# Nanobody mutations against a fungal enoyl-CoA hydratase

The nanobody covers a loop-rich surface of enoyl-CoA hydratase from Leotiomyceta. A loop bearing arginine and lysine lies beside a stretch of small residues, bordered by helices and by strands with exposed hydrophobic side chains. All structures and binding outcomes here are predictions, with no affinity measurements behind them.

Target sequence: MSLQTAEQPNLIVSTTDDGIAILEMNRPRKRNALSQAFIDELTAALRHIDRTPTTFAVILTSSGPFSAGADLTELGALTTAEATRVGWLKDLDDAFSSFRKPILAAVRGFALGGGFELALMCDMIYASADARFGFPEITLGTLPGAGGTQRLTKTIGKQKAMELILTGTTTSATEMERLGVVNRVASSEEDVLEVAKTVARSIASFSAPAIGLAKQAVLAAETTTLKAGLEIERALYYSSFSLEDCREGVTAFKEKRKANVQHR

Starting nanobody: QVQLVESGGGMVQPGGSLRLSCAASGFNLRYYFISWVRRAPGKGPEWVSDILANLDVTWYADSVKGRFTISRDNAKNTLYLQMNSLKPEDTALYYCARIDLTDDPDSDHWGQGTQVTVSS

Predicted complex (target, then binder):
């Protein structure tokens, strides 16, 4: 006998009146495991949102736990040759790496393996108090394959990242906040989605092109030496001077009034 | 081949405790998501708790958080649900289930259930 729920879309996409896209992972019965079909829906949604002029920020969240990671059955069916041929998980990483708008993770339940990597692909992570994070891949004889070894290490340093990855243990939301992976842990009385919405709305109130330039500058630190990164920052900074919003912001400040943001 | 057999149900007064067991055979418990799900009289299935394969990660429904504890013994290939501070609304048929993380909605495996009745 099976206890099933009605079939629902894997990803629910909605947008608030003030331009915050909510991407809700909706395979809670399967703990939001990352099948290729689900990855395809997510990457298609990101491509669409990135080009939508009335969407200013994105929240990735879930109905139920954030994600258990890669499907064990799909992983067990892959050979080295086939994984290399199709670029397993590369399409997910590319979609997030090329996404130009702010994207926030609102994590409840757990984010494990590829699910933790998915959260790390976001620009910011907010978590419920009971959320758990980890990379169990070593217990299956493999390693994180969607950027976990890189993004975690760049965030928390070698020694802590090595411990988490080589032991396969999980870590609390509070410890991840202490380590700088989670931006803020929601209290037991707070809805982590509403915490993320508050942050996203603040970001959306500012000039979208300026926000985009600032995100690009922050991300450059991950891929450059300090000297090269400072040159990139300077070029982005000077290009912001041509924005109408920059000129309005300076004028409004001088006139002691609220800036009229036009996103151009 | 895959079997899950629940036991440990019974009658208990409000405030009492019970420990449910789920004996697994035909697969290694440590590699799978295992859940407790309950069905109260006249109601649909309600998820109670998960334990994540090969980890100490547990997750609970708000209605049982702080009162119920899921655990496992890998050597015995057995899952447990410790239920404390039981309430009449906890009365239900309790199932353990192996949740396969495939796209197939019918891939999950269920036990037959064990009855828990909380009444004075």
């Amino acid at each position: 006998m099976s206890l099933q729920t009605a079939e629902q879309p894997n990803l629910i996409v909605s947008t608030t009146d003030d331009g915050i896209a909510i991407l809700e992972m909706n395979r809670p019965r399967k703990r939001n495991a990352l099948s290729q079909a689900f990855i395809d829906e997510l990457t298609a949604a990101l491509r669409h949102i990135d080009r939508t002029p009335t969407t200013f920020a994105v929240i990735l969240t879930s109905s139920g736990p954030f994600s258990a990671g890669a499907d064990l059955t799909e992983l067990g069916a892959l050979t080295t040759a086939e994984a290399t041929r199709v670029g397993w998980l590369k399409d997910l990483d590319d979609a997030f790496s090329s996404f130009r708008k702010p994207i926030l993770a609102a994590v409840r339940g757990f984010a494990l393996g590829g699910g933790f990597e998915l959260a790390l692909m976001c620009d910011m992570i907010y978590a419920s108090a009971d959320a758990r994070f980890g990379f169990p891949e070593i217990t299956l004889g493999t390693l994180p394959g969607a950027g976990g070894t890189q993004r975690l290490t760049k965030t928390i340093g070698k020694q802590k990242a090595m411990e988490l990855i080589l032991t396969g243990t999980t870590t609390s939301a509070t410890e991840m906040e202490r380590l700088g992976v989670v931006n803020r842990v929601a209290s037991s009385e707070e809805d982590v989605l509403e915490v993320a919405k508050t942050v996203a709305r603040s970001i959306a109130s500012f000039s979208a092109p300026a926000i985009g330039l600032a995100k690009q500058a922050v991300l450059a630190a991950e891929t450059t030496t300090l000297k090269a990164g400072l040159e990139i920052e300077r070029a982005l900074y000077y290009s912001s001077f041509s924005l109408e919003d920059c000129r309005e912001g300076v004028t409004a400040f001088k006139e002691k009034r609220k800036a009229n943001v036009q996103h151009r | 081949q895959v079997q899950l057999v629940e036991s440990g149900g019974g009658m208990v007064q409000p405030g009492g405790s019970l420990r449910l067991s789920c004996a697994a055979s035909g697969f290694n418990l440590r590699y799978y998501f295992i859940s407790w799900v309950r069905r109260a009289p006249g109601k649909g299935p309600e998820w109670v708790s998960d334990i994540l394969a090969n980890l100490d990660v547990t997750w609970y429904a708000d209605s049982v958080k702080g009162r119920f504890t899921i655990s496992r013994d890998n050597a015995k290939n057995t899952l447990y649900l410790q239920m404390n501070s039981l309430k009449p609304e906890d009365t239900a048929l309790y199932y353990c289930a192996r949740i396969d993380l495939t796209d197939d909605p019918d891939s999950d495996h269920w036990g037959q259930g064990t009855q828990v009745t909380v009444s004075s």

Numbering is sequential along each chain and follows no antibody scheme. All mutations are in the binder, and each mutant is built from and compared with the current lead, initially the starting nanobody.

## 1. F33R, D100N, D104N

Binder F33, in CDR1, rests against target R31, A68 and F110. In CDR3, D100 and D104 each form a backbone hydrogen bond with target K30.

This mutant underperforms badly in silico and is set aside. No reliable bound arrangement emerges. Adding a positive charge and removing two negative ones probably suits the basic loop poorly, though losing the aromatic ring could matter as much.

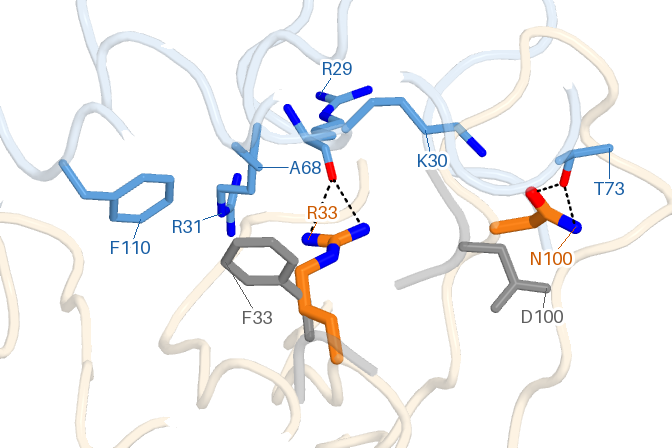
F33R and D100N, with old side chains in gray, new ones in orange, and target residues including K30, R31, A68 and F110 in blue. These views use one predicted model apiece and draw its polar contacts as dashes; the text follows the consensus of the predictions, so the two can differ.

## 2. T102N, D103W, P105D

These three positions are in CDR3. T102 touches target T73 and has a backbone hydrogen bond to R27. D103 forms a salt bridge with target R27 and a hydrogen bond with S35, but sits near the like-charged E74. P105 has a backbone hydrogen bond to target R29.

The combination is predicted to boost binding and becomes the current lead. N102 hydrogen-bonds to target K30 and T73, W103 spreads across target N10, R27, A33, S35 and F38, and D105 pairs with both R27 and R29. Binder L101 also gains a backbone-to-backbone hydrogen bond with target L72. Moving the acid plausibly preserves charge pairing while freeing position 103 to bury a large ring.

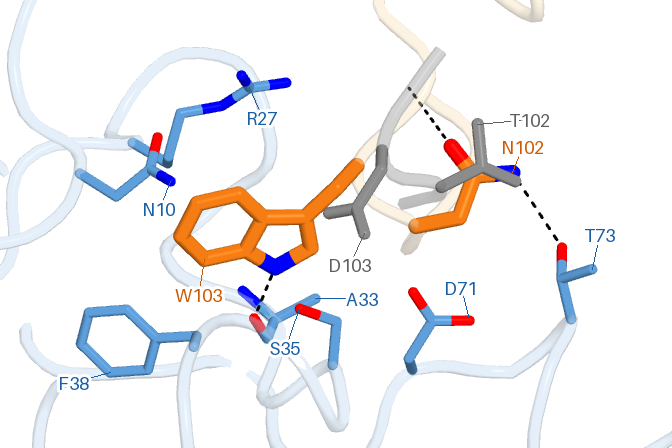
D103W and T102N among target N10, R27, A33, S35, F38, D71 and T73.

## 3. D50I

In CDR2, D50 forms a salt bridge with target R31.

Isoleucine here is predicted to diminish binding sharply, so aspartate stays. The mutant cannot be placed on the target with confidence. The likely cause is that a hydrocarbon side chain leaves the arginine without its countercharge inside the interface.

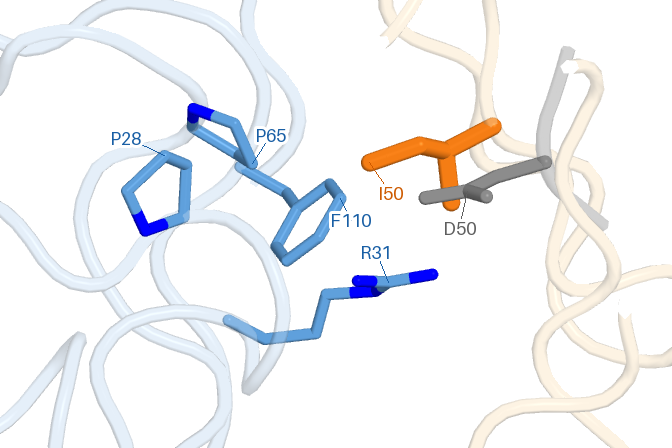
D50I beside target P28, R31, P65 and F110.

## 4. F33L, S35G, L101M, N102Y

In CDR1, F33 contacts target R31, A68 and F110, while binder S35 hydrogen-bonds to R31. In CDR3, L101 lies against target R31, A68 and L72, and N102 bonds to target K30 and T73.

In silico, the set underperforms the current lead by a wide margin and is dropped, with no dependable complex to inspect. Three of the replaced residues surround target R31, so disturbing its enclosure is a reasonable explanation, but no single mutation can be blamed.

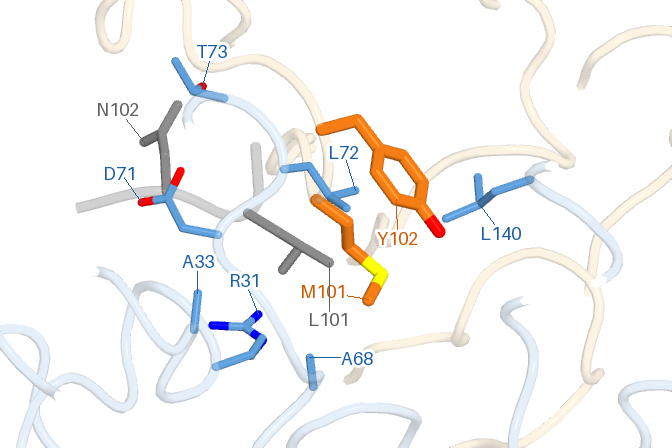
L101M and N102Y, superimposed on the earlier design's pose, near target R31, A68, L72 and T73.

## 5. D100E

D100 in CDR3 meets target K30 through a backbone hydrogen bond. Glutamate has the same charge and one more methylene.

The mutant outperforms the current lead in silico and replaces it. E100 keeps the same bond, while binder W103 trades a hydrogen bond to target A33 for one to target S35. These contacts do not clearly explain the gain, although a longer acid may sit more favorably near the basic loop.

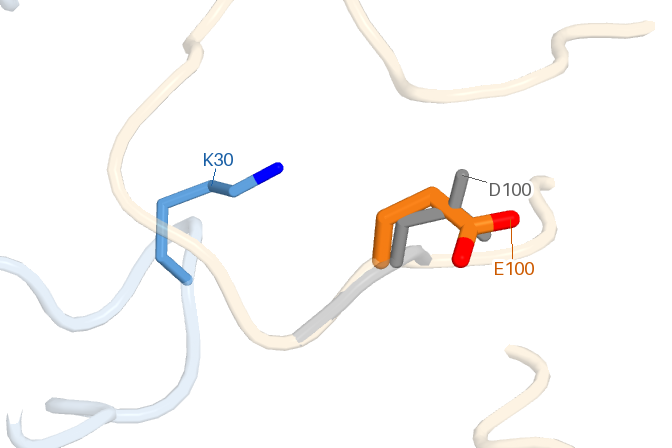
D100E next to target K30.

## 6. S35Q

Binder S35 is a small polar CDR1 residue that hydrogen-bonds to target R31.

Predicted binding diminishes greatly with glutamine, and serine is retained. Q35 loses the hydrogen bond and only grazes R31, while nearby F33 loses contact with target A68. The longer side chain probably cannot position its polar group in a space that fits serine.

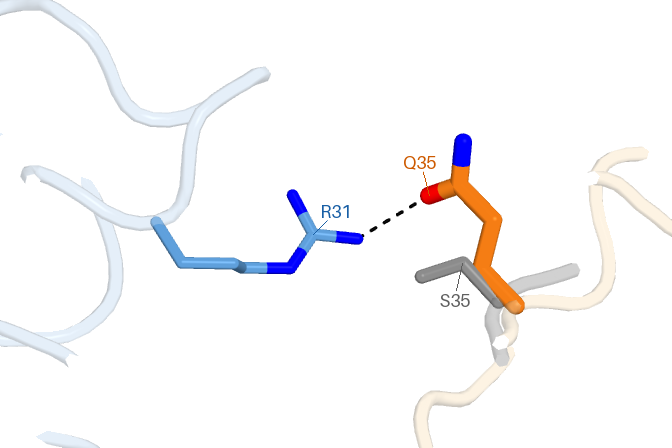
S35Q with target R31.

## 7. F33Y, L55I, V57I, W59E

In the current lead, F33 of CDR1 touches target A68, F110 and L112. In CDR2, L55 meets target P136 and T170, V57 meets F110 and T170, and W59 covers G64, P65, G109 and F110.

Together, the mutations underperform heavily in silico, and none is kept. Y33 contacts target R31 and A68 but leaves F110 and L112. I55 loses P136, I57 touches L112, R132 and T170, and E59 retains only F110. The salt bridge from binder K65 to target D130 also disappears. Losing tryptophan's flat cover over glycine and proline may contribute, as may placing an acid near D130.

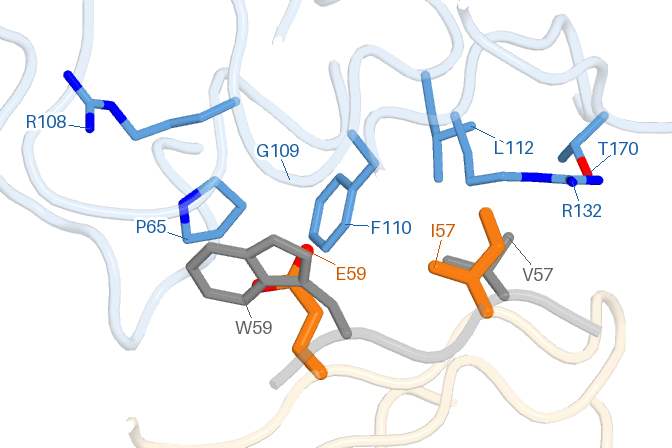
W59E and V57I with target P65, G109, F110, L112, R132 and T170.

## 8. D105P

D105 in CDR3 forms salt bridges with target R27 and R29. This mutation restores the starting residue.

The reversion is predicted to diminish binding, so D105 remains. Proline only brushes target S2, Q4, R27 and K30, and both salt bridges are gone. This isolates one part of mutant 2 and suggests that the acid contributes in its own right.

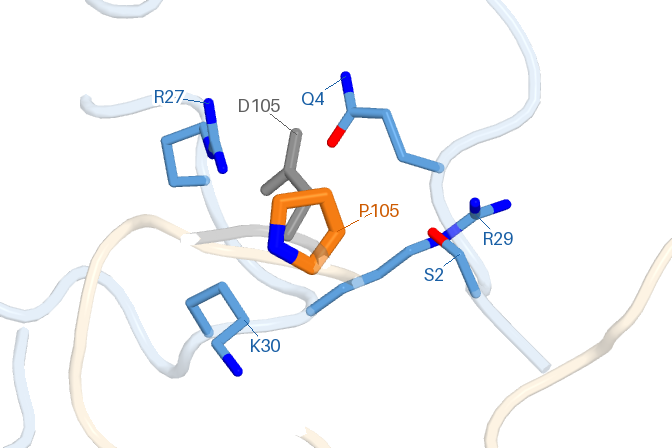
D105P near target S2, Q4, R27, R29 and K30.

## 9. S35V, V57K, W59Y, E100L

These mutations span all three CDRs. Binder S35 bonds to target R31, and E100 to target K30. V57 and W59 share target F110, with V57 also reaching T170 and W59 reaching G64, P65 and G109.

The mutant strongly underperforms in silico, leaving the current lead unchanged. Its position on the target is too uncertain to assign contacts. Removing a hydroxyl and an acid near the basic loop could be costly, as could putting lysine near target R132.

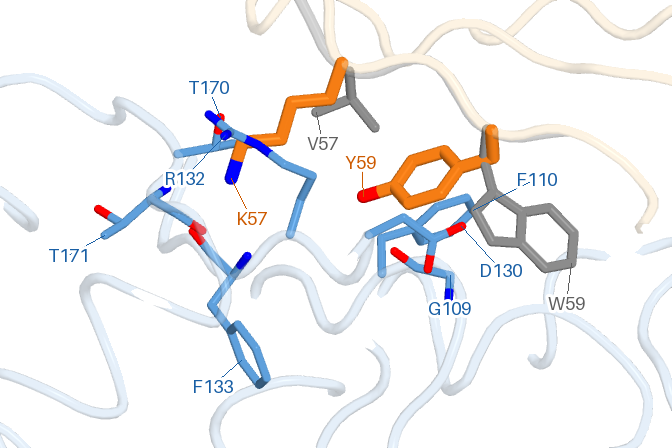
W59Y and V57K, overlaid on the earlier design's pose, with target G109, F110, D130, R132 and T170.

## 10. E100K

E100 in CDR3 has a backbone hydrogen bond to target K30. Lysine reverses its charge.

The mutation is predicted to diminish binding substantially and is discarded. The K30 bond survives, but neighboring L101 loses its contact with target A68 and its backbone bond to L72. Repulsion from the basic loop may shift CDR3, which would make charge important even where the direct contact involves backbone.

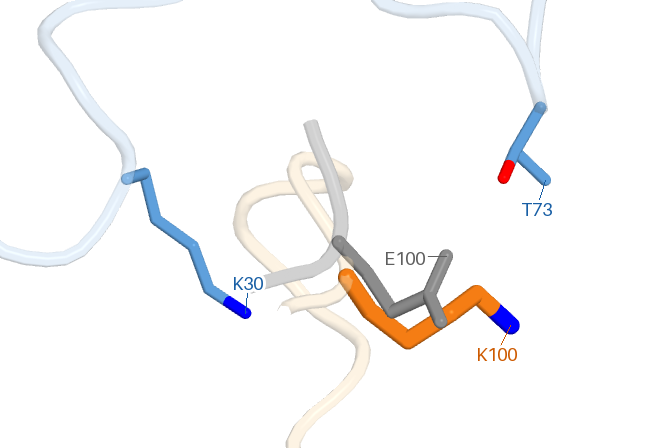
E100K alongside target K30 and T73.

## 11. S35W, E100Q, D104Q

Binder S35 in CDR1 hydrogen-bonds to target R31, while E100 and D104 in CDR3 make backbone bonds with target K30.

This trio underperforms severely in silico and is not carried forward. No trustworthy binding geometry is found. Crowding at position 35 would agree with mutant 6, and a cost for losing negative charge with mutant 10, but the effects cannot be separated.

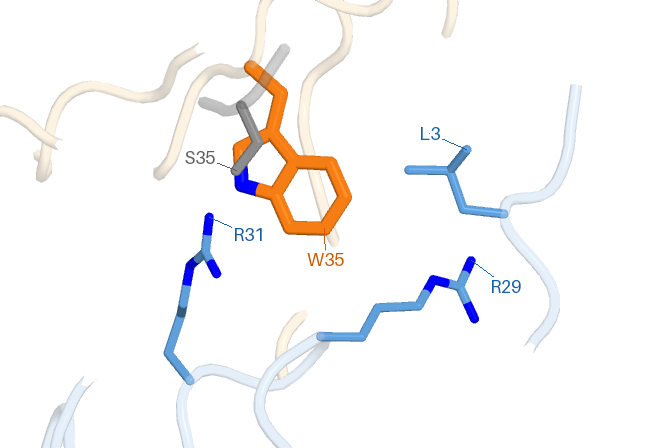
S35W near target L3, R29 and R31.

## 12. I34M, L52I, N54S, L101I

I34 in CDR1 makes no lasting target contact. In CDR2, L52 and N54 only skim target L112 and T139, respectively. L101 in CDR3 sits against target R31, A68 and L72.

Predicted binding gets a boost, and all four mutations enter the current lead. I101 preserves leucine's contacts, including the backbone bond to L72, while M34, I52 and S54 have no persistent target partner. Binder V57 gains contact with target R132 and W103 with target A33, but W59 loses F110. A subtle change in loop shape is possible, though the contacts identify no clear cause.

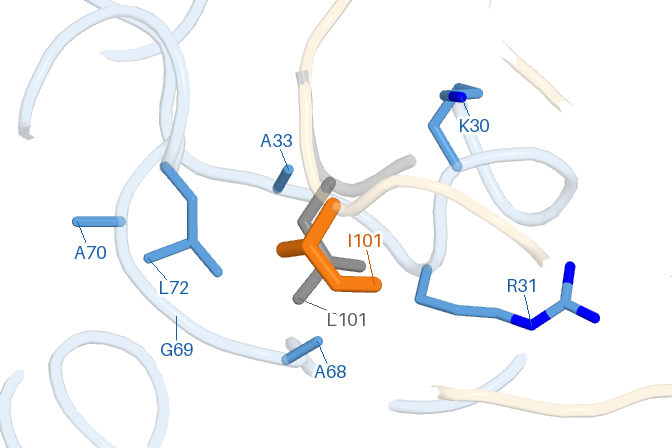
L101I amid target K30, R31, A33, A68, G69, A70 and L72.

## 13. F33T

The ring of F33 in CDR1 now touches target R31, A68, F110 and L112.

With threonine, the nanobody greatly underperforms in silico, so phenylalanine stays. T33 makes no sustained contact, and hydrogen bonds from binder S35 to target R31 and from binder L55 to target T170 are lost. Threonine seems too short to bridge the basic loop and the hydrophobic strand residues.

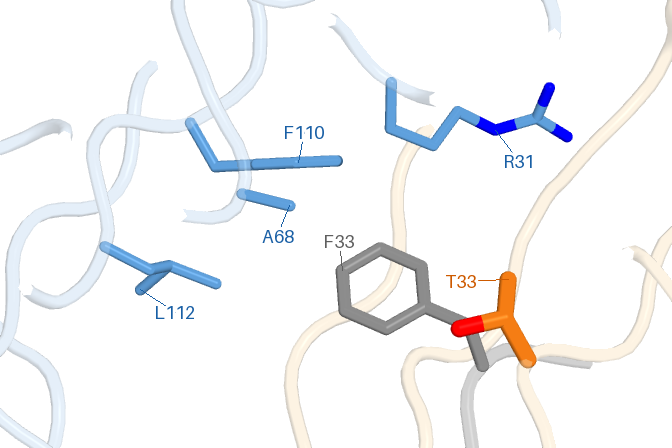
F33T with target R31, A68, F110 and L112.

## 14. V57A, I99P, E100D, D104G

V57 in CDR2 contacts target F110, R132 and T170. In CDR3, I99 leans on target R31, and E100 and D104 form backbone bonds with target K30.

These mutations are predicted to diminish binding steeply, and the current lead stands. The bound orientation is unresolved. Proline and glycine may distort CDR3, alanine offers less packing surface, and E100D undoes an earlier gain, but their individual shares are unknown.

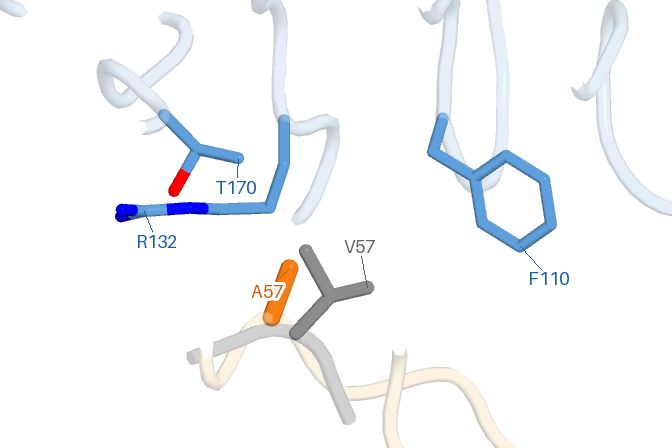
V57A beside target F110, R132 and T170.

## The resulting design and what the target favors

Mutant 12 is the best overall and far outperforms the starting nanobody in silico, with a confidently predicted interface. It carries I34M, L52I, N54S, D100E, L101I, T102N, D103W and P105D.

Final sequence: QVQLVESGGGMVQPGGSLRLSCAASGFNLRYYFMSWVRRAPGKGPEWVSDIIASLDVTWYADSVKGRFTISRDNAKNTLYLQMNSLKPEDTALYYCARIEINWDDDSDHWGQGTQVTVSS

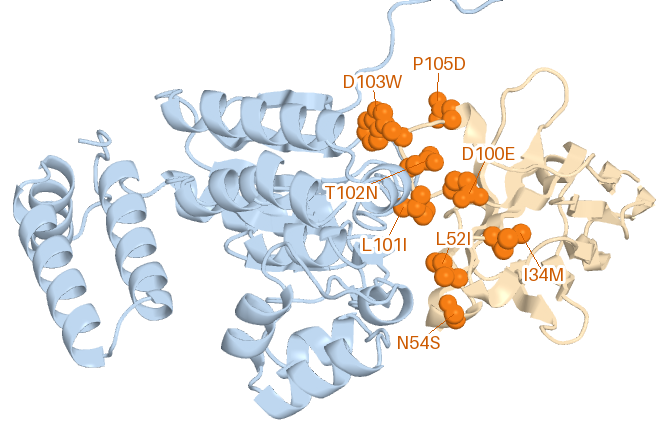
The whole final complex, with the target in pale blue, the binder in pale orange, and side chains that differ from the start as orange spheres.

The predictions favor a binder that meets the basic loop with acids: D50 for target R31, D105 for R27 and R29, and D108 for K30. At position 100, glutamate is preferred to aspartate and strongly to lysine. Around target R31, they also favor a small hydrogen-bonding serine at binder position 35 and a phenylalanine at 33 that reaches F110 and L112.

The rest of the modelled interface uses aliphatic residues at 55, 57, 99 and 101, a polar asparagine at 102, and tryptophans at 59 and 103, although these positions are tested only in combinations. The predictions argue against adding positive charge or removing acids near the basic loop, enlarging position 35, and replacing the ring at 33 with a small side chain.